# Fitting a nanobody to a plasmid stabilization protein

A tryptophan on a helix of the target, a plasmid stabilization protein, lay at the heart of the modelled binding site. Leucines and a phenylalanine extended this hydrophobic surface, and acidic residues bordered it.

Target sequence: MEKDRFNEKFVCLSQENLKAEILSIEKHIPLFKNDIKKIKDKNILLRILWVMFEIEDDYTKGAMKKSDLRGIRTYKFYIDTIYYRLAYYAVEDKKDISIVFLSIEKREDIYDKLKIYFSKKKTLLKEIKKYGL

Starting nanobody sequence: EVQLVESGGGLVQAGESLRLSCAASGSISDIKLTGWYRQPPGKQREGVAAIILEEYAMYAESVKGRFAISKANAKNTVYLQMNSLRPEDTAVYYCKVYKDGDRYWGQGTQVTVSS

All structures and outcomes here come from computed predictions, not from measured affinities. Numbering is sequential along each chain rather than by an antibody scheme. Each design was made from the best one so far, called the current lead, and compared with it.

## CDR2 and the hydrophobic surface

The first edit, Leu53Glu, replaced a leucine in the binder's CDR2 loop that rested against target Leu13, Glu21 and Leu49. The binder was predicted to be far looser than the current lead. No reliable bound arrangement emerged, probably because a carboxylate is poorly suited to a place among leucines and beside another acid.

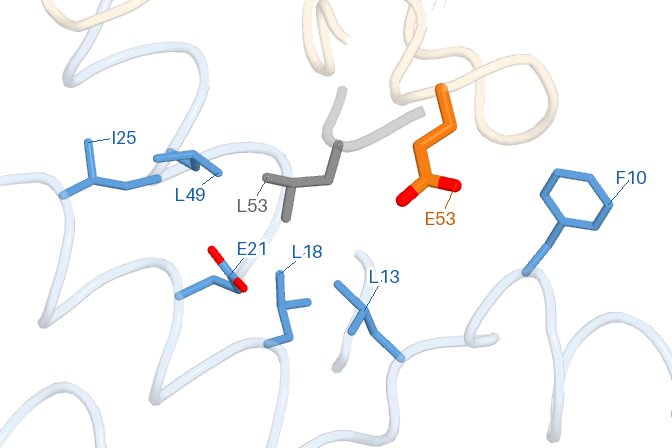
Leu53Glu overlaid on the earlier pose near target Leu13, Glu21 and Leu49, with the old side chain gray, the new one orange and target residues blue. The close-ups each come from a single predicted structure, whose polar contacts are dashed; the text goes by what most predictions agree on, which may be fewer bonds.

Lys32Val+Glu55Ile+Lys96Trp spanned all three CDR loops. Binder Lys32 had formed a salt bridge with target Glu21 and touched Ile25, binder Glu55 had met target Val11, and binder Lys96 had paired with target Asp57. Together, the edits appeared to strongly disfavor predicted binding, and the nanobody could not be placed with confidence. Losing the salt bridges is a plausible cause, though no single edit can be blamed.

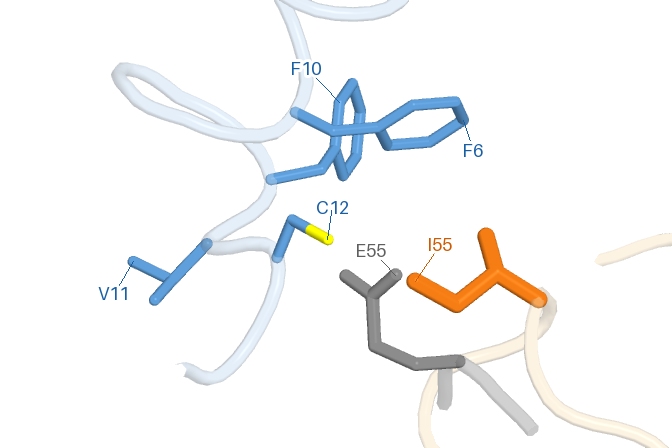
Glu55Ile overlaid on the earlier pose beside target Phe6, Phe10, Val11 and Cys12.

Glu55Arg reversed the charge of the CDR2 residue lying against target Val11. When it was introduced, the modelled complex was about as tight as before, and the current lead stayed. The arginine only grazed target Glu8, Lys9 and Val11, suggesting that it found no useful partner in this setting.

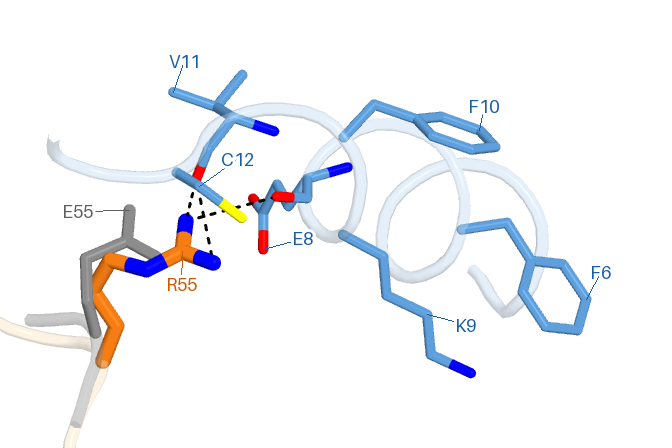
Glu55Arg beside target Glu8, Lys9, Phe10 and Val11.

Ile52Pro altered a CDR2 residue nestled against target Leu49 and Trp50. Binding was predicted to be much looser than for the current lead, with no dependable pose. Proline restricts the backbone and lacks an amide hydrogen, so it may have distorted the loop as well as giving up hydrophobic contact.

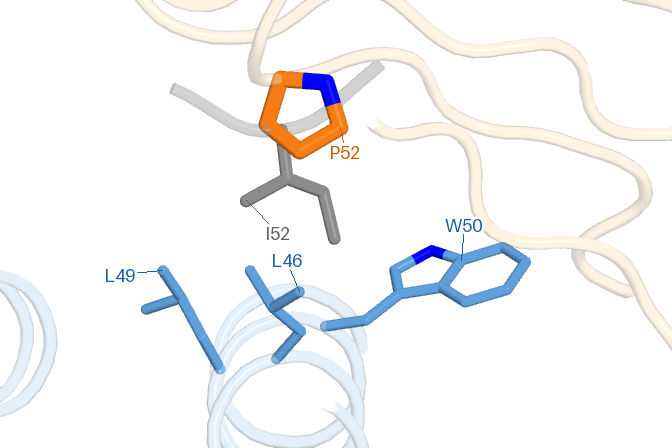
Ile52Pro overlaid on the earlier pose near target Leu46, Leu49 and Trp50.

Tyr56Leu exchanged a CDR2 tyrosine that hydrogen-bonded to the backbone of target Leu13 and leaned on Leu13 and Leu46. Taken on its own, the edit appeared to weigh heavily against computed binding. The model found no convincing complex. Leucine remains hydrophobic, but presumably could not stand in for the ring and its hydroxyl.

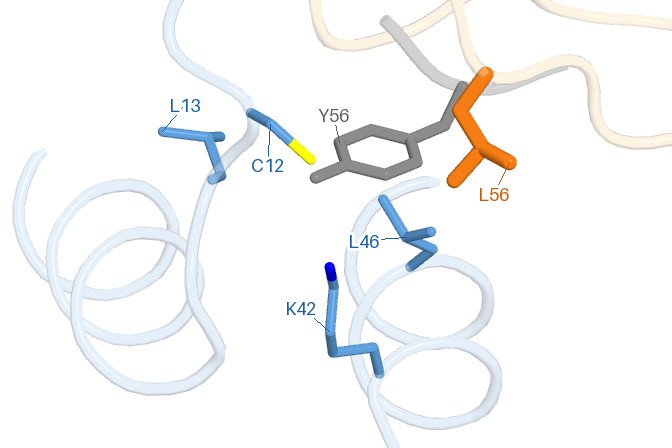
Tyr56Leu overlaid on the earlier pose near target Cys12, Leu13, Lys42 and Leu46.

Ile52Val+Leu53Tyr+Glu55Arg reworked the CDR2 stretch that touched target Val11, Leu13, Glu21, Leu49 and Trp50. With these edits, the predicted complex was weaker, and its geometry was uncertain. The arginine alone had been neutral, which casts suspicion on the smaller valine or the bulkier tyrosine, but their effects were not separated.

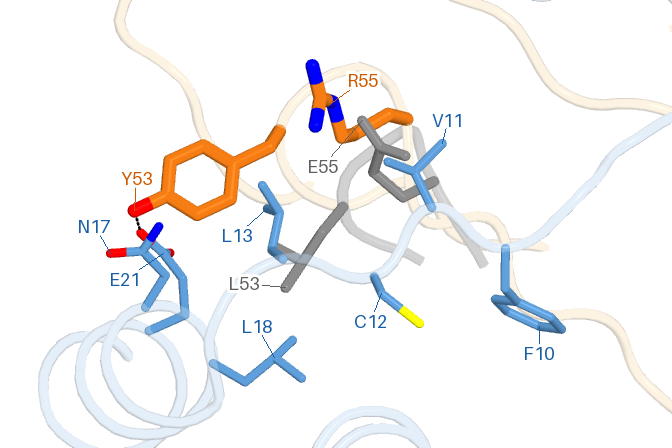
Leu53Tyr+Glu55Arg near target Val11, Leu13, Leu18 and Glu21.

## The CDR3 and CDR2 flanks

Arg103Gly removed a CDR3 side chain that lay along target Glu56 and Asp57, hydrogen-bonding to the backbone of the former and forming a salt bridge with the latter. The binder was expected to be looser than the current lead. No trustworthy pose remained. Glycine offers no charge to this acidic patch and may also have made the loop more flexible.

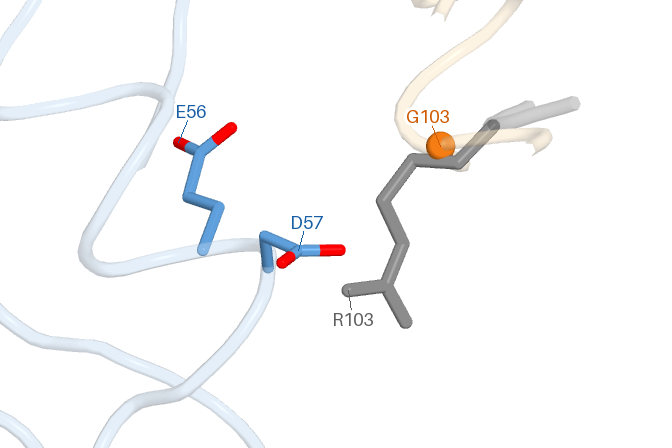
Arg103Gly beside target Glu56 and Asp57.

Glu55Asp shortened the CDR2 acid next to target Val11 by one carbon. By itself, it appeared to strongly favor predicted binding, and this design became the current lead. The aspartate merely brushed target Glu8, Lys9 and Val11, but the nanobody shifted. Binder Lys32 traded its salt bridge with target Glu21 for a hydrogen bond to Ser24, binder Leu33 reached target Ile25 and Met52, and binder Ala50 and Ile52 left target Trp50. The aspartate's own contacts do not explain the gain.

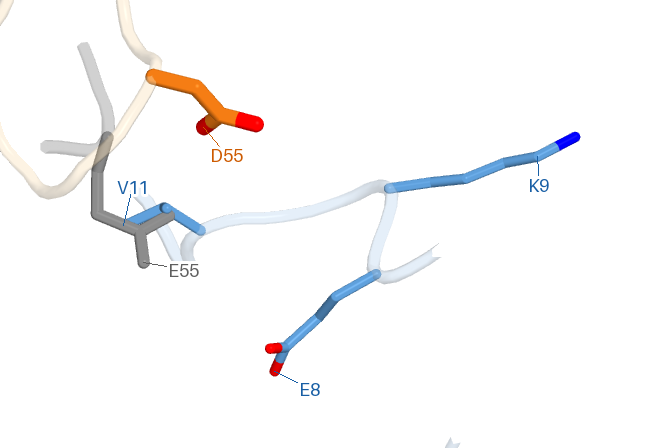
Glu55Asp near target Glu8, Lys9 and Val11, with the old binder overlaid on the new pose.

Ile52Leu+Met58Ile+Tyr98Arg combined CDR2 and CDR3 edits. In the shifted pose, binder Ile52 touched target Glu21, binder Met58 lay on target Leu49 and Trp50, and binder Tyr98 skimmed target Ile25, Glu26 and Glu56. When the edits were introduced, the modelled complex was tighter, and all three joined Asp55 in the current lead.

The new leucine met target Leu46, Trp50 and Phe53, while the isoleucine met target Leu46, Arg47 and Trp50. The arginine lay against target Phe53 and formed a salt bridge with Glu56. The pose moved again, undoing the recent CDR1 contacts, reuniting binder Lys32 with target Glu21 and bringing binder Tyr37 and Ala50 to target Trp50. Closer hydrophobic fit and charge pairing may both have helped.

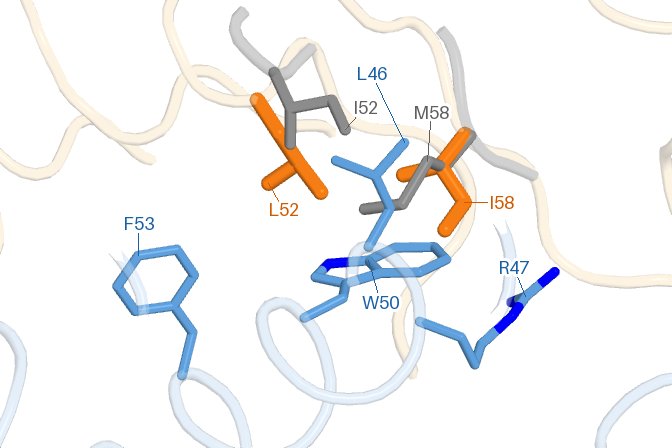
Ile52Leu+Met58Ile near target Leu46, Arg47, Trp50 and Phe53, with the old binder overlaid on the new pose.

## Around target Leu13 and Trp50

Tyr56Phe took only the hydroxyl from the binder tyrosine bonded to the backbone of target Leu13. The design was predicted to bind far more loosely than the current lead. The ring still touched target Leu13 and Leu46, but the hydrogen bond vanished, the pose shifted, and binder Arg98 and Arg103 lost packing at the acidic patch. That bond probably helped hold the whole nanobody in register.

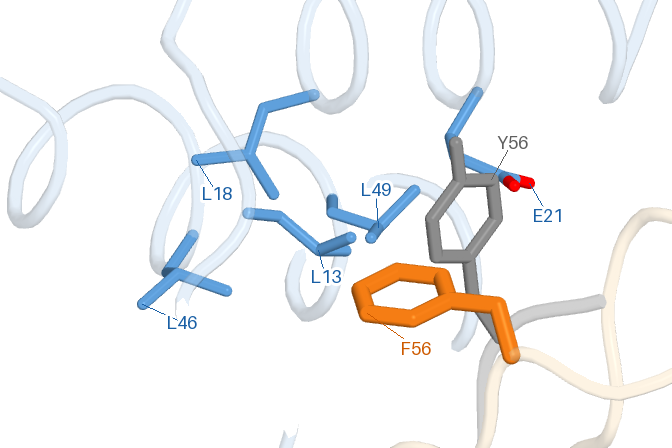
Tyr56Phe near target Leu13, Leu46 and Leu49, with the old binder overlaid on the new pose.

Lys32Arg+Asp55Gly+Tyr56Leu changed the binder's partner for target Glu21, an aspartate with no lasting contact, and the tyrosine against target Leu13 and Leu46. As a group, the edits appeared to sharply disfavor computed binding. No credible pose was found. Tyr56Leu had been damaging alone and could account for this, leaving the other edits' effects unknown.

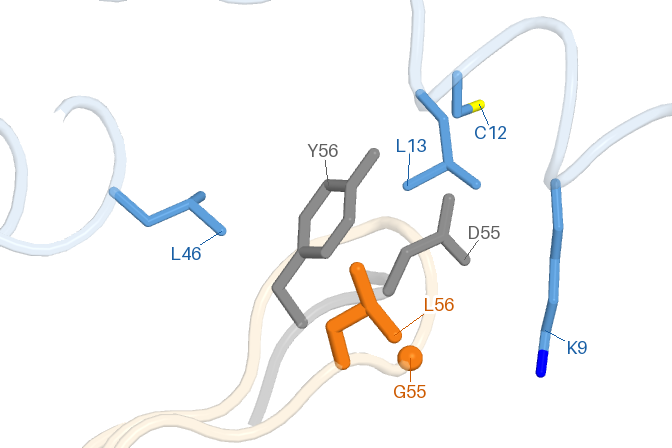
Asp55Gly+Tyr56Leu overlaid on the earlier pose near target Lys9, Cys12, Leu13 and Leu46.

Ala50Glu replaced the small CDR2 residue sitting against target Trp50. With glutamate there, the predicted complex was far weaker and had no well-defined arrangement. A longer, charged side chain would likely crowd the tryptophan and lose access to water.

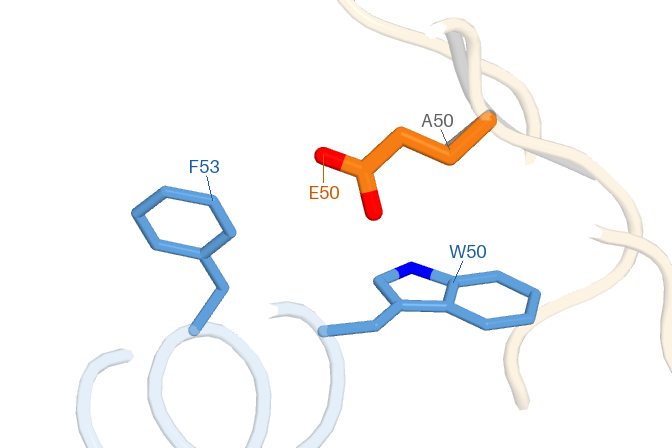
Ala50Glu overlaid on the earlier pose beside target Trp50 and Phe53.

Tyr56Ile put a branched aliphatic residue where the binder's tyrosine met target Leu13 and Leu46. Binding was expected to be much looser than for the current lead. Isoleucine reached only target Leu13, and in the altered pose binder Arg98 lost packing against target Glu56. Like leucine and phenylalanine, it lacked the hydroxyl, the likeliest common cause.

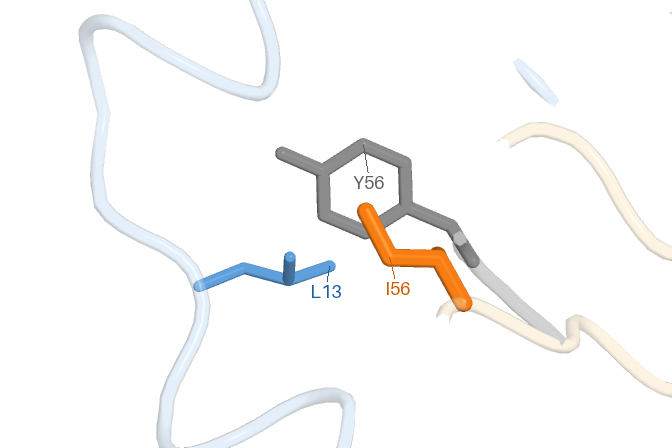
Tyr56Ile beside target Leu13, with the old binder overlaid on the new pose.

## The target helix from Trp50 to Asp57

Lys96Arg kept the positive charge of the CDR3 residue paired with target Asp57. Taken alone, it appeared to strongly disfavor modelled binding. The arginine paired with target Glu56 instead. As the nanobody moved, binder Arg98 gained a hydrogen bond to the backbone of target Ile25, and binder Ile58 left target Leu46. Side-chain length and shape thus seemed to matter even with charge preserved.

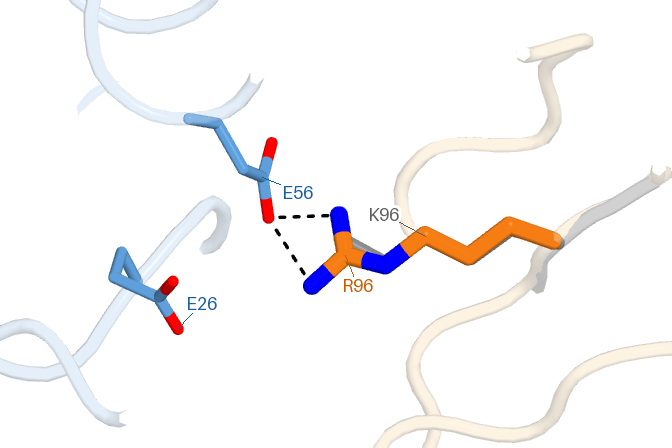
Lys96Arg near target Glu26 and Glu56, with the old binder overlaid on the new pose.

Ala50Met gave the binder a longer hydrophobic side chain facing target Trp50. Once it was introduced, the computed complex was much weaker. Methionine touched target Trp50 and Phe53, and the displaced framework gained contacts, including a salt bridge from binder Arg45 to target Asp57. However, binder Lys32, Tyr37 and Leu52 lost their respective interactions with target Glu21, Trp50 and Leu46. Since glutamate had also fared poorly, bulk was probably the shared problem.

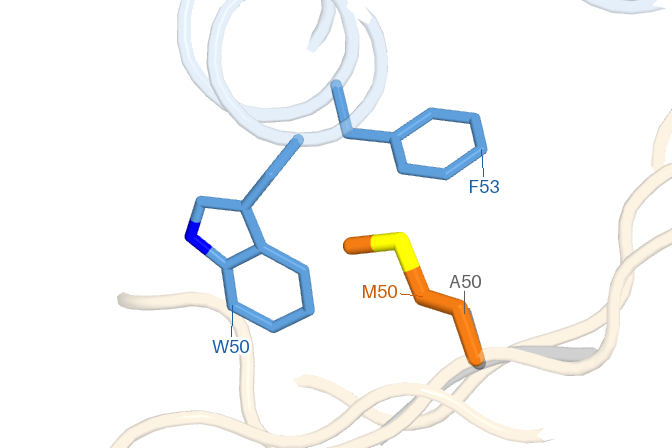
Ala50Met near target Trp50 and Phe53, with the old binder overlaid on the new pose.

Arg98Tyr restored the original CDR3 residue in place of the arginine that touched target Phe53 and paired with Glu56. The binder was predicted to be far looser than the current lead and could not be positioned reliably. This reversal isolated Arg98 as important in this background, plausibly because its charge complemented the acidic patch.

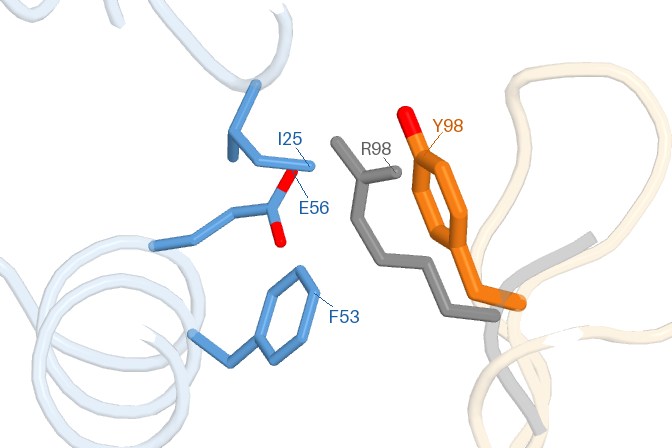
Arg98Tyr overlaid on the earlier pose near target Ile25, Phe53 and Glu56.

## The CDR2 rim and CDR1

Asp55Arg changed a CDR2 residue that had no consistent contact with the target. On its own, the edit appeared to favor predicted binding, and it was carried into the current lead. The pose adjusted, and the arginine settled against target Phe10 and Leu13, perhaps using its long side chain for packing. Arginine here had been neutral in the starting design, so its value seemed to depend on the edits made since.

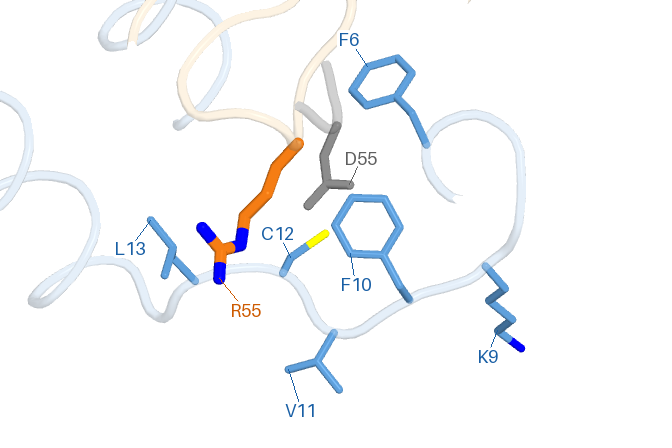
Asp55Arg beside target Phe6, Phe10, Val11 and Leu13.

Lys32His+Leu33Phe+Tyr59Arg involved CDR1 and CDR2. Binder Lys32 had engaged target Glu21 and Ile25, binder Leu33 had touched target Phe53, and the backbone of binder Tyr59 had hydrogen-bonded to target Arg47. With these edits, predicted binding was essentially no different, so the current lead stayed.

Histidine kept target Ile25 but not the salt bridge, phenylalanine touched target Trp50 and Phe53, and arginine preserved the backbone bond. Binder Tyr37 gained a hydrogen bond to target Glu54, while binder Leu52 and Arg98 lost some packing. Gains and losses may have cancelled.

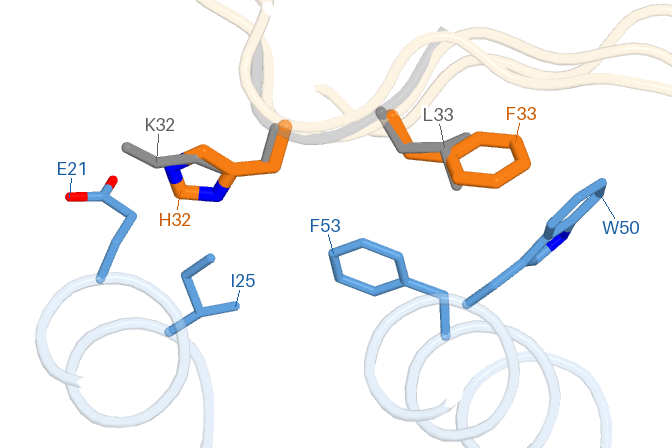
Lys32His+Leu33Phe near target Glu21, Ile25, Trp50 and Phe53.

## The whole interface

The best design overall carried Ile52Leu+Glu55Arg+Met58Ile+Tyr98Arg. It was predicted to bind far better than the starting nanobody, with a confidently modelled interface.

Final sequence: EVQLVESGGGLVQAGESLRLSCAASGSISDIKLTGWYRQPPGKQREGVAAILLERYAIYAESVKGRFAISKANAKNTVYLQMNSLRPEDTAVYYCKVRKDGDRYWGQGTQVTVSS

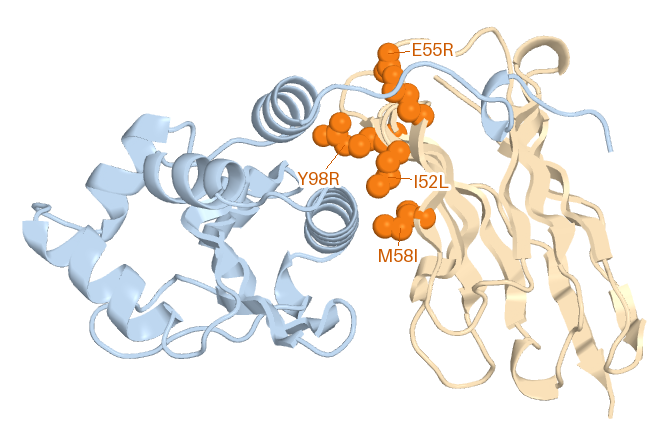
The final complex, with the target pale blue, the binder pale orange and side chains that differ from the start as orange spheres.

For this target, the predictions favor a hydrophobic CDR2 over target Leu46, Leu49, Trp50 and Phe53, with a small Ala50 and aliphatic side chains at binder positions 52, 53 and 58. They favor binder Tyr56, whose hydroxyl can reach the backbone of target Leu13. Opposite target Glu26, Glu56 and Asp57, they favor a positive CDR3, specifically Lys96, Arg98 and Arg103. CDR1 and binder position 55 appear more adaptable, with arginine preferred at 55 in the final setting.

The predictions argue against bulk at binder position 50, proline at 52, an acid at 53 and loss of positive charge in CDR3. Even the conservative Tyr56Phe and Lys96Arg carried large predicted costs, so those positions are best left as they are.